# Designing a minibinder for a Kocuria ANTAR domain-containing protein

The starting design is a 78-residue minibinder that lays two helices against a largely helical target, an ANTAR domain-containing protein from Kocuria. All structures and binding outcomes here come from computer prediction, not from laboratory measurement.

Target sequence: MESEVSSMELTTAIAHVQRMLLDAPAATAAVAQLAEVARDLIPMATGAGVTLVDEHGRPRTTAATDPAVEALDRLQYELGQGPCLTAWDTVSMQRVDDTAEDTRWPDWAKAAVATGLGSVLSTPLVFRGQEVGAIKVYASGPHAFTEHEEHLLDLLAGAAATLLGAAQEPGEIHRLSTSLTSALADRQVILIAVGILMERHQIDREAAHRLLLAETRRRKMPVIVLAACVAGHADDPRL

Starting design: MSRSSRRRRFRRRRRRRILILANILLYLLRIGIKEARKQGPDALEEMLEAFPEFTEIVVDEIEDEIDDDDERFRRRRR

Folding the sequences together gives this model.
Amino acid sequence: MESEVSSMELTTAIAHVQRMLLDAPAATAAVAQLAEVARDLIPMATGAGVTLVDEHGRPRTTAATDPAVEALDRLQYELGQGPCLTAWDTVSMQRVDDTAEDTRWPDWAKAAVATGLGSVLSTPLVFRGQEVGAIKVYASGPHAFTEHEEHLLDLLAGAAATLLGAAQEPGEIHRLSTSLTSALADRQVILIAVGILMERHQIDREAAHRLLLAETRRRKMPVIVLAACVAGHADDPRL
Amino acid sequence: MSRSSRRRRFRRRRRRRILILANILLYLLRIGIKEARKQGPDALEEMLEAFPEFTEIVVDEIEDEIDDDDERFRRRRR
């Protein structure tokens, strides 16, 4: 049952992406999807924007969930100031709790207020020590983002940087279909392990999945290795 | 027919393959976030904490394929 659901999810995703790529270049589609992911991830966010840079650090691909974010982001580069540029310079997340009161970037802050942006969170995308872009989320009201939202955005940025940074590495060659197939096979093994843990410990699926992930962190091993142990050696007493 | 022209075409094909993969994974991540949010903030954070490891597995598989292609390409040039 879960194996069939995973296969259907992948087939649906591939078909969706194929249709999307008929209408947009792959890099543009990816940054647009990442902007939507960032907005979905943070409930208080009213919009998001993503910028990828080329090997020279110049913006190459941008997307935003709405035109106001896109315009403000473009203005930031024209002004030479703003939280995204400072995030790049310092390789650190920048939080603006209230654009009306922030004094760090006065010209940018005026534009943000005029656009209706009350708070902003911006973080760099870093792949193998190299900045490859930035994510920004914003909200209409001030004080929309806390340390929790910073943590969530940081987790997304790390994962997204791996995906998008690999595309910018000119000396590497990848096989798309084999890598995707292997990743989905790993998901199937993980789901089997979760099912065994559900039965072994008389817990629900979510609890079993949490147990597996927590144990991978504790043992400092890949989740697929632990899942294979559980799936192939059901009598292993360690879980 | 120049070596520079062939290398540029090869890089563009590789970049496109990786970007297609990124689009598929980002689409799946959107679905996962929406499902996890329905279950509460603990589920969402746990899913996000697992995602970098999943991503690393996929990137490692892609890099292994590149090594295989380079080896086959070099053997065929002779």
């Amino acid at each position: 049952m879960e194996s069939e659901v995973s296969s259907m999810e992948l087939t649906t995703a591939i078909a969706h992406v194929q249709r999307m790529l008929l209408d947009a270049p792959a890099a543009t589609a990816a940054v647009a999807q990442l902007a939507e992911v960032a907005r979905d991830l943070i409930p208080m966010a009213t919009g998001a924007g993503v910028t990828l840079v080329d090997e020279h650090g110049r913006p190459r691909t941008t997307a935003a969930t709405d035109p106001a974010v896109e315009a403000l982001d473009r203005l930031q580069y024209e002004l030479g100031q703003g939280p995204c540029l400072t995030a790049w310079d310092t390789v650190s997340m920048q939080r603006v709790d209230d654009t009306a009161e922030d004094t760090r970037w006065p010209d940018w802050a005026k534009a943000a207020v005029a656009t209706g942006l009350g708070s902003v969170l911006s973080t760099p995308l870093v792949f193998r020590g190299q900045e490859v872009g930035a994510i920004k989320v914003y909200a209409s009201g001030p004080h929309a983002f806390t340390e929790h939202e910073e943590h969530l955005l940081d987790l997304l940025a790390g994962a997204a940087a791996t995906l998008l940074g690999a595309a910018q590495e000119p000396g590497e060659i990848h096989r798309l279909s084999t890598s995707l197939t292997s990743a989905l096979a790993d998901r199937q093994v993980i789901l089997i392990a979760v099912g065994i843990l559900m039965e072994r410990h008389q817990i629900d699926r979510e609890a079993a999945h949490r147990l597996l992930l927590a144990e991978t962190r504790r043992r400092k091993m890949p989740v697929i290795v632990l899942a294979a142990c559980v799936a192939g050696h059901a009598d292993d007493p360690r879980l | 027919m120049s070596r520079s022209s062939r290398r540029r075409r090869f890089r563009r094909r590789r970049r496109r393959r990786i970007l297609i993969l990124a689009n598929i994974l980002l689409y799946l991540l959107r679905i996962g976030i929406k499902e996890a949010r329905k279950q509460g903030p603990d589920a969402l954070e746990e899913m996000l904490e697992a995602f970098p490891e999943f991503t690393e597995i996929v990137v490692d598989e892609i890099e292994d394929e590149i090594d295989d292609d380079d080896e086959r390409f070099r053997r065929r040039r002779r």

Residues are numbered along each chain. The binder's first helix makes most of the contacts. Its hydrophobic middle lies on target residues including V17, A30, L34, V37 and L163, while its R30 forms salt bridges with the target's E36 and D40. The second helix rests on the target's L41, H151, L155, A159 and L163.

Each design adds changes to the running best, which at first is the starting design.

## N23I/I66F

Problem: What is the expected affinity change for the N23I/I66F variant?

Solution: An increase, and this design becomes the running best. In the binder's first helix, N23 hydrogen bonds to the target's Q33 and to the backbone of A26 and A30. I23 gives up those bonds but keeps V17, A29 and A30 and adds nonpolar contact with M20 and A26. Such greasy surroundings plausibly suit isoleucine better than an amide. Binder position 66, in the second helix, only grazes the target's I173 before and after. The contacts point to I23, but neither change is tested alone.

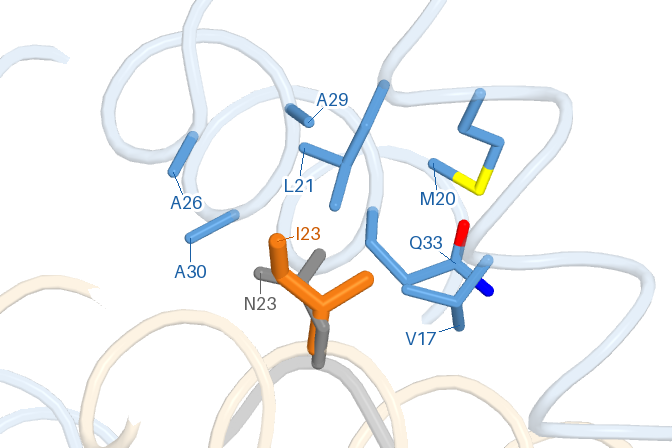
N23I beside target residues V17, M20, A26, A29, A30 and Q33, with the old side chain gray, the new one orange and the target's residues blue. These views use one predicted model apiece and draw its polar contacts as dashes; the text goes by what most predictions agree on, which may be fewer bonds.

## V59T

Problem: Is the V59T variant predicted to show enhanced affinity over the running best?

Solution: No, comparable, so the change is left behind. V59, in the binder's second helix, brushes the target's I173 and H174, while the similarly sized but more polar threonine has no lasting contact. The binder repositions, bringing its I18 onto the target's L176 and its F51 onto L163. The valine's light touch seems to contribute little.

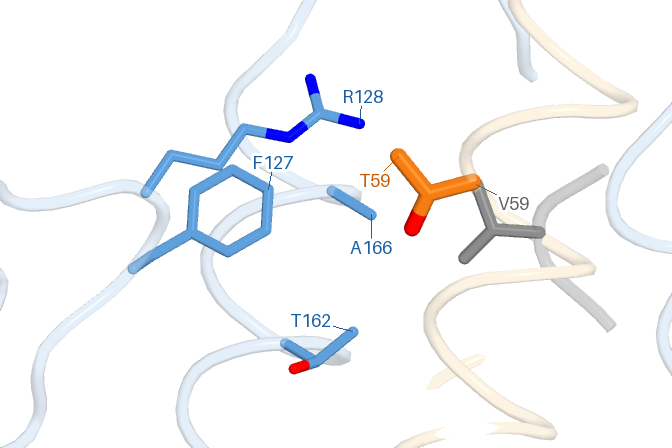
V59T, with the old binder laid onto the new pose, and target residues F127, R128, T162 and A166.

## E56N/E63M

Problem: Is modelled binding to the target enhanced by the E56N/E63M variant?

Solution: No, essentially unaltered, and neither change is kept. Both remove negative charge from the binder's second helix. E56 skims the target's S177, and E63 lies against H174 and hydrogen bonds to it. Neither replacement holds a contact, which suggests that this hydrogen bond is dispensable.

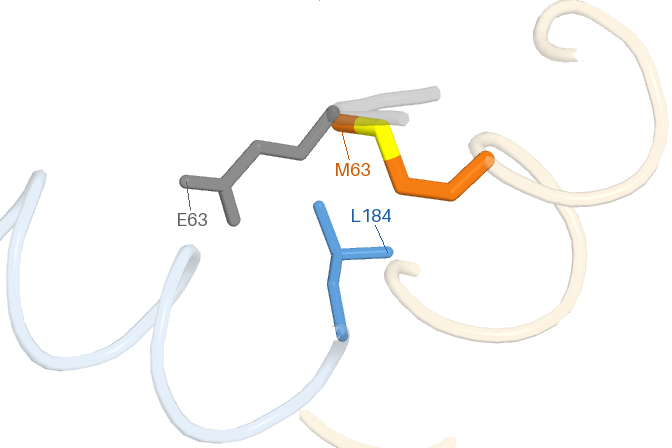
E63M, with the old binder laid onto the new pose, and target residue L184.

## A22R/F54Q

Problem: What is the predicted binding consequence of the A22R/F54Q variant?

Solution: Greatly reduced binding, and the design is discarded. A22, in the binder's first helix, sits against the target's L163, while F54 in the second has no regular target contact. The variant cannot be placed reliably, so its contacts are unknown. A long, charged arginine may fit poorly where a methyl group meets a leucine, though losing the phenylalanine could also unsettle the binder's own fold.

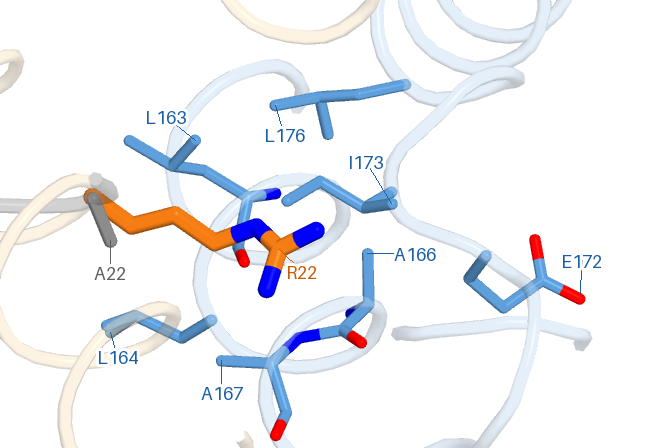
A22R, with the variant laid onto the earlier design's pose, among target residues including L163, L164, A166 and A167.

## L21E/R30N

Problem: What is the expected affinity change for the L21E/R30N variant?

Solution: A large decrease, so the running best stands. Both changes are in the binder's first helix. L21 rests on the target's I173, whereas E21, in a shifted complex, brings a carboxylate up to L180. N30 still touches the target's V37 and hydrogen bonds to D40, but it cannot make the arginine's salt bridges to E36 and D40. Either the charge beside a leucine or the lost ion pairs could be responsible.

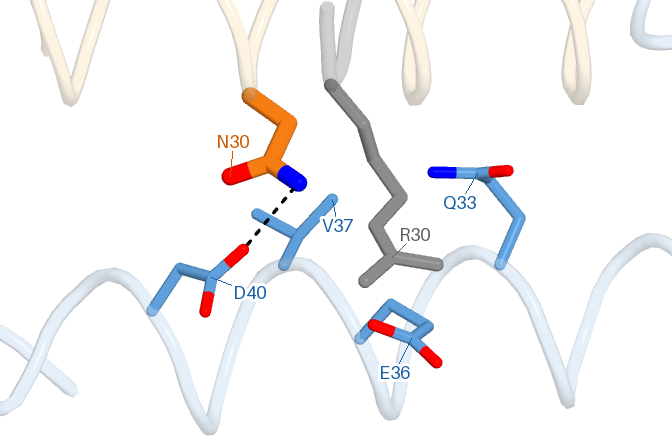
R30N with target residues Q33, E36, V37 and D40.

## R15H/L26K

Problem: Is the R15H/L26K variant predicted to show enhanced affinity over the running best?

Solution: No, sharply diminished, and both changes are dropped. In the first helix, the binder's R15 has only glancing contact with the target's A167, but L26 nestles among Q33, L34, V37 and L163. No trustworthy bound arrangement emerges for the variant. Burying lysine's charge in this mostly hydrophobic pocket is the likelier cause, although R15H cannot be cleared.

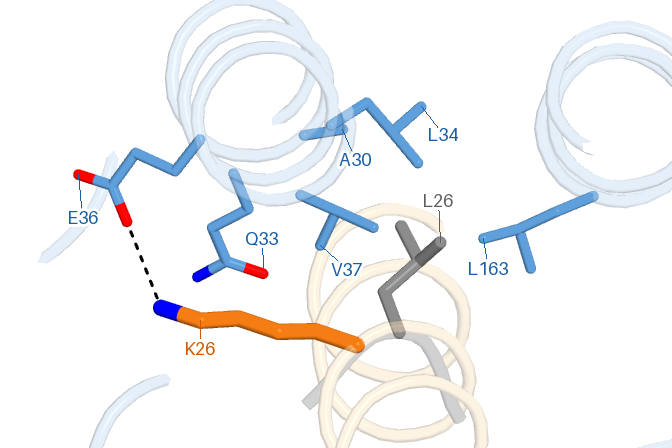
L26K with target residues A30, Q33, L34, E36, V37 and L163.

## G32F/I33H

Problem: Is modelled binding to the target enhanced by the G32F/I33H variant?

Solution: No, heavily diminished, and the design is set aside. Late in the binder's first helix, G32 makes no consistent target contact, while I33 leans on the target's D40 and L41. The variant's position on the target is uncertain. Histidine may cover L41 less well than isoleucine does, or a phenyl ring may not fit where glycine has no side chain.

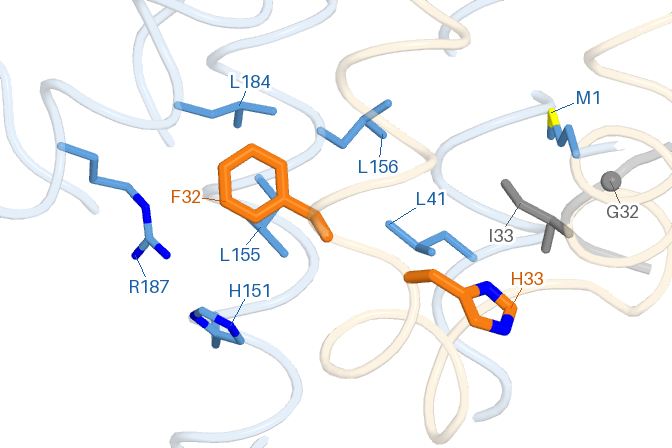
G32F/I33H, with the variant laid onto the earlier design's pose, near target residues including L41, H151, L155 and L156.

## E45Q

Problem: What is the predicted binding consequence of the E45Q variant?

Solution: Reduced binding, so the glutamate stays. E45, in the binder's second helix, lies against the target's H151 and hydrogen bonds to it. Q45 hardly reaches the histidine, and the binder moves, drawing its I23 away from the target's M20 and A26. Glutamine is nearly the same shape as glutamate, so the charged carboxylate is probably what holds this contact.

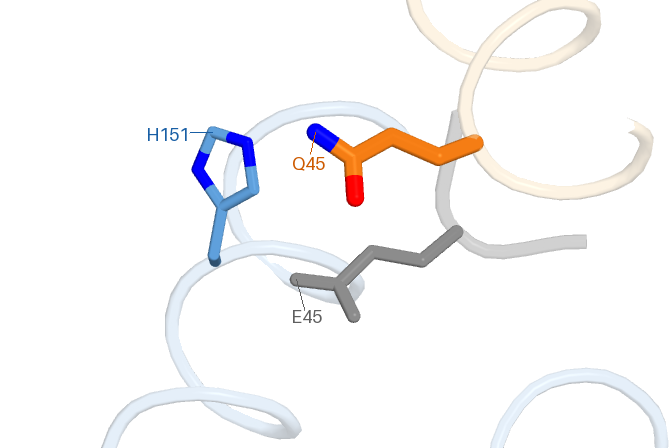
E45Q, with the old binder laid onto the new pose, and target residue H151.

## A22P/L48T

Problem: What is the expected affinity change for the A22P/L48T variant?

Solution: A large decrease, and neither change goes forward. The binder's P22 keeps the alanine's contact with the target's L163 and adds A167. In the second helix, T48 keeps the leucine's partners, L41 and L155, and adds L152. These contacts alone do not explain the loss. The binder does settle differently, with its L19 leaving the target's A167 and its L29 leaving V37. Proline may distort the first helix, and threonine offers less hydrophobic surface than leucine.

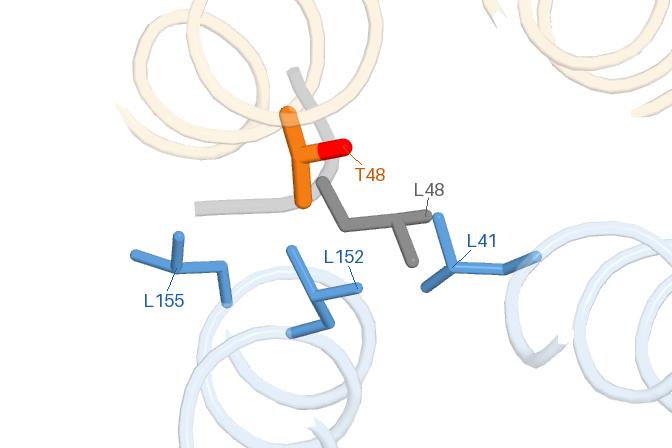
L48T, with the old binder laid onto the new pose, and target residues L41, L152 and L155.

## R30A/E45A

Problem: Is the R30A/E45A variant predicted to show enhanced affinity over the running best?

Solution: No, greatly diminished, and the design is dropped. Alanine can replace neither the salt bridges from the binder's R30 to the target's E36 and D40 nor the hydrogen bond from E45 to H151. The model finds no dependable placement. The result fits the earlier losses with R30N and E45Q and suggests a polar anchor on each helix, though R30 is never changed alone.

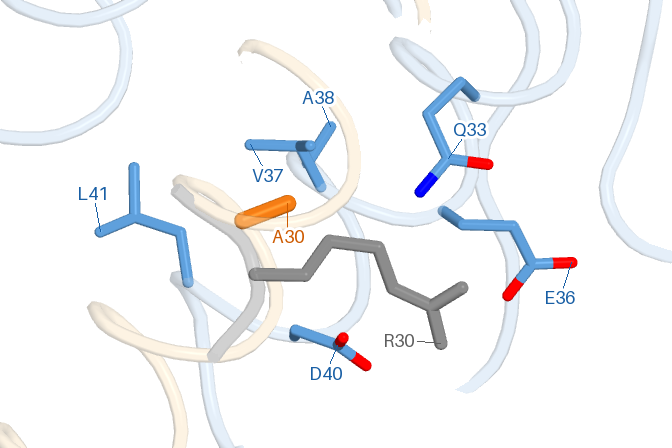
R30A, with the variant laid onto the earlier design's pose, near target residues including E36, V37 and D40.

## L44F/M47S

Problem: Is modelled binding to the target enhanced by the L44F/M47S variant?

Solution: No, much diminished, so the running best is unchanged. In the binder's second helix, F44 touches the target's L41 just as L44 does. M47 has no persistent target contact, while S47 meets the target's M1 as the binder shifts. The contacts leave the drop unexplained, though a bulkier ring or the missing methionine might alter how the binder's helices fit together.

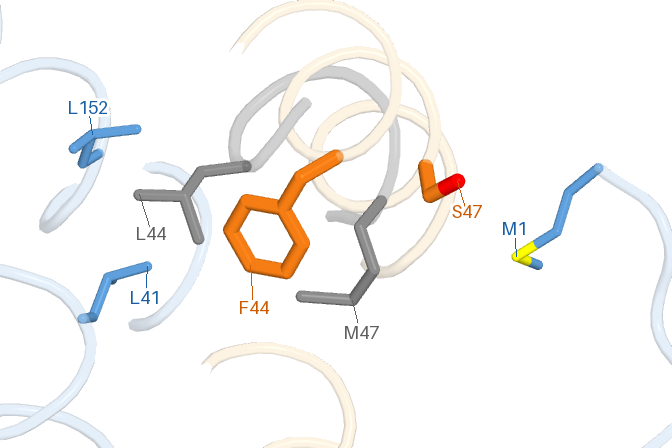
L44F/M47S with target residues M1, L41 and L152.

## L26V

Problem: What is the predicted binding consequence of the L26V variant?

Solution: Greatly reduced binding, and the leucine is retained. The binder's L26 reaches the target's Q33, L34, V37 and L163, and with valine there the complex is no longer predicted with confidence. Hydrophobicity alone is evidently not enough. Valine is probably too short to fill the pocket, and its branching near the backbone also suits a helix less well.

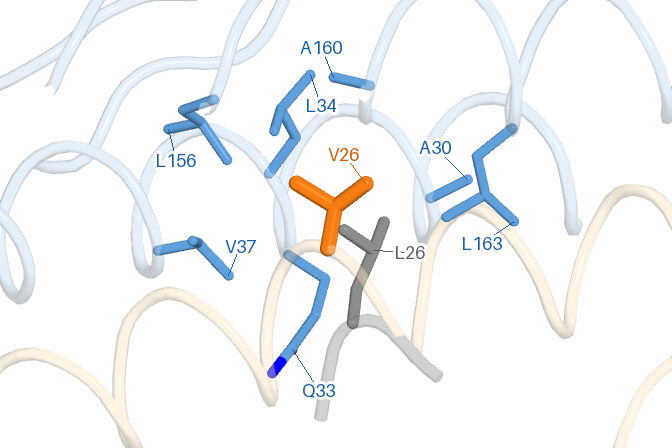
L26V, with the variant laid onto the earlier design's pose, among target residues including L34, V37, A160 and L163.

## I31K

Problem: What is the expected affinity change for the I31K variant?

Solution: An increase, and this design becomes the running best. I31, in the binder's first helix, just grazes the target's E9. Lysine might seem a natural partner for that glutamate, but K31 forms no stable contact with the target. Elsewhere, the binder's F51 gains contact with the target's L163. The reason for the gain is unclear, though a charged residue may be more at home than a greasy one at the edge of the interface.

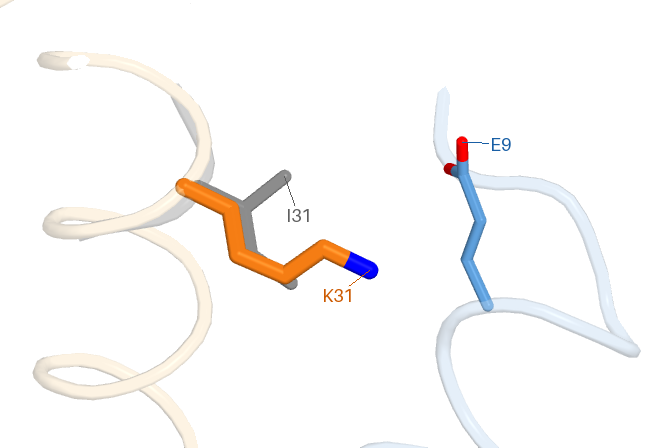
I31K with target residue E9.

## I18Y/L26F

Problem: Is the I18Y/L26F variant predicted to show enhanced affinity over the running best?

Solution: Yes, enhanced, and both first-helix changes are carried forward. The binder's I18 touches only the target's A167. Y18 spreads over A166, A167, P170 and I173 and hydrogen bonds to the backbone of G171, E172 and I173, where the target forms a loop and starts a new helix. F26 keeps all the leucine's partners and extends to the target's A30, A160 and L164.

A fuller pocket would fit the losses seen with valine and lysine at position 26. However, both aromatic residues gain contacts and arrive together, so neither can take sole credit.

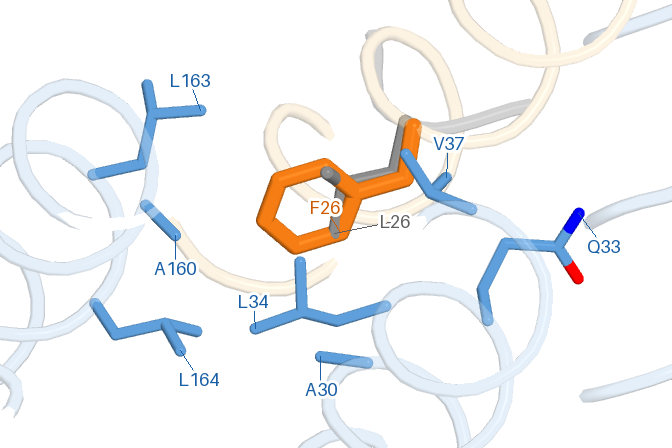
L26F among target residues A30, Q33, L34, V37, A160, L163 and L164.

## R16G

Problem: Is modelled binding to the target enhanced by the R16G variant?

Solution: No, diminished, and the arginine stays. R16, in the binder's first helix, lightly touches the target's L21 and A26, and glycine loses even that. Other contacts rearrange, with the binder's R14, L21 and F51 parting from the target's P170, I173 and L163, respectively. Since the arginine's own contact is so slight, glycine may act by loosening the helix.

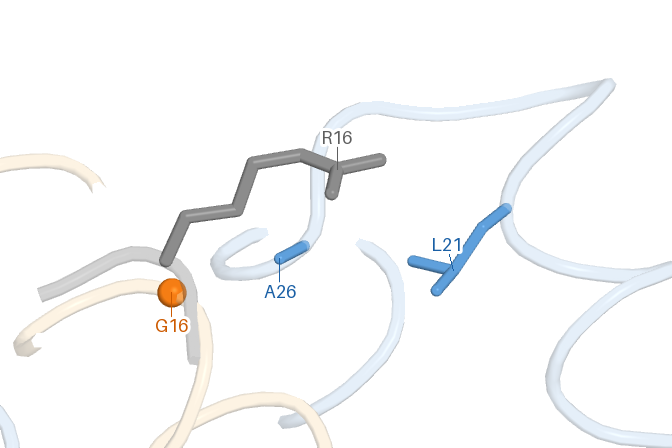
R16G with target residues L21 and A26.

## What this target wants

The best design overall carries I18Y/N23I/L26F/I31K/I66F. It is predicted to bind far better than the starting design, with a confidently modelled interface.

Final design: MSRSSRRRRFRRRRRRRYLILAIILFYLLRKGIKEARKQGPDALEEMLEAFPEFTEIVVDEIEDEFDDDDERFRRRRR

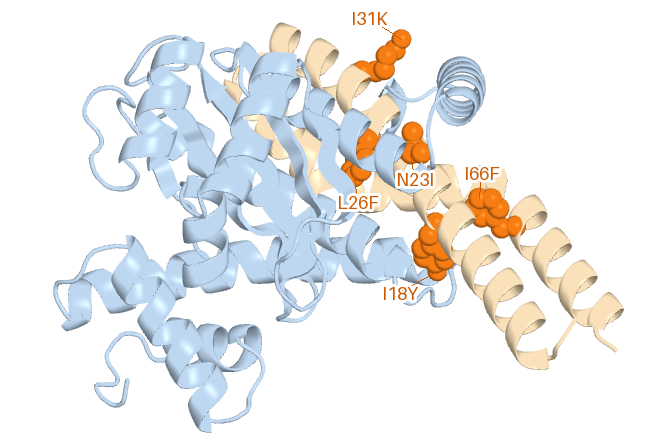
The whole final complex, with the target pale blue, the binder pale orange and the side chains that differ from the start as orange spheres.

The predictions favor a first helix with a well-filled hydrophobic face. Binder position 26 needs a large nonpolar side chain, leucine or phenylalanine, for the pocket around the target's L34, V37 and L163. Isoleucine suits position 23, against the target's V17 and nearby alanines, and tyrosine suits position 18, where it can hydrogen bond to the target's backbone. The binder's L21, A22, I33, L44 and L48 are best left as they are, though the evidence for them, as for I23 and Y18, comes from paired changes.

Around this core, the predictions favor arginine at binder position 30 for the target's E36 and D40, glutamate at 45 for H151, and lysine over isoleucine at 31. Binder positions 56, 59 and 63 tolerate the changes tried. The things to avoid are a shorter side chain at 26, charge against the hydrophobic patches, loss of the polar anchors, and glycine or proline in the binding stretch of the first helix.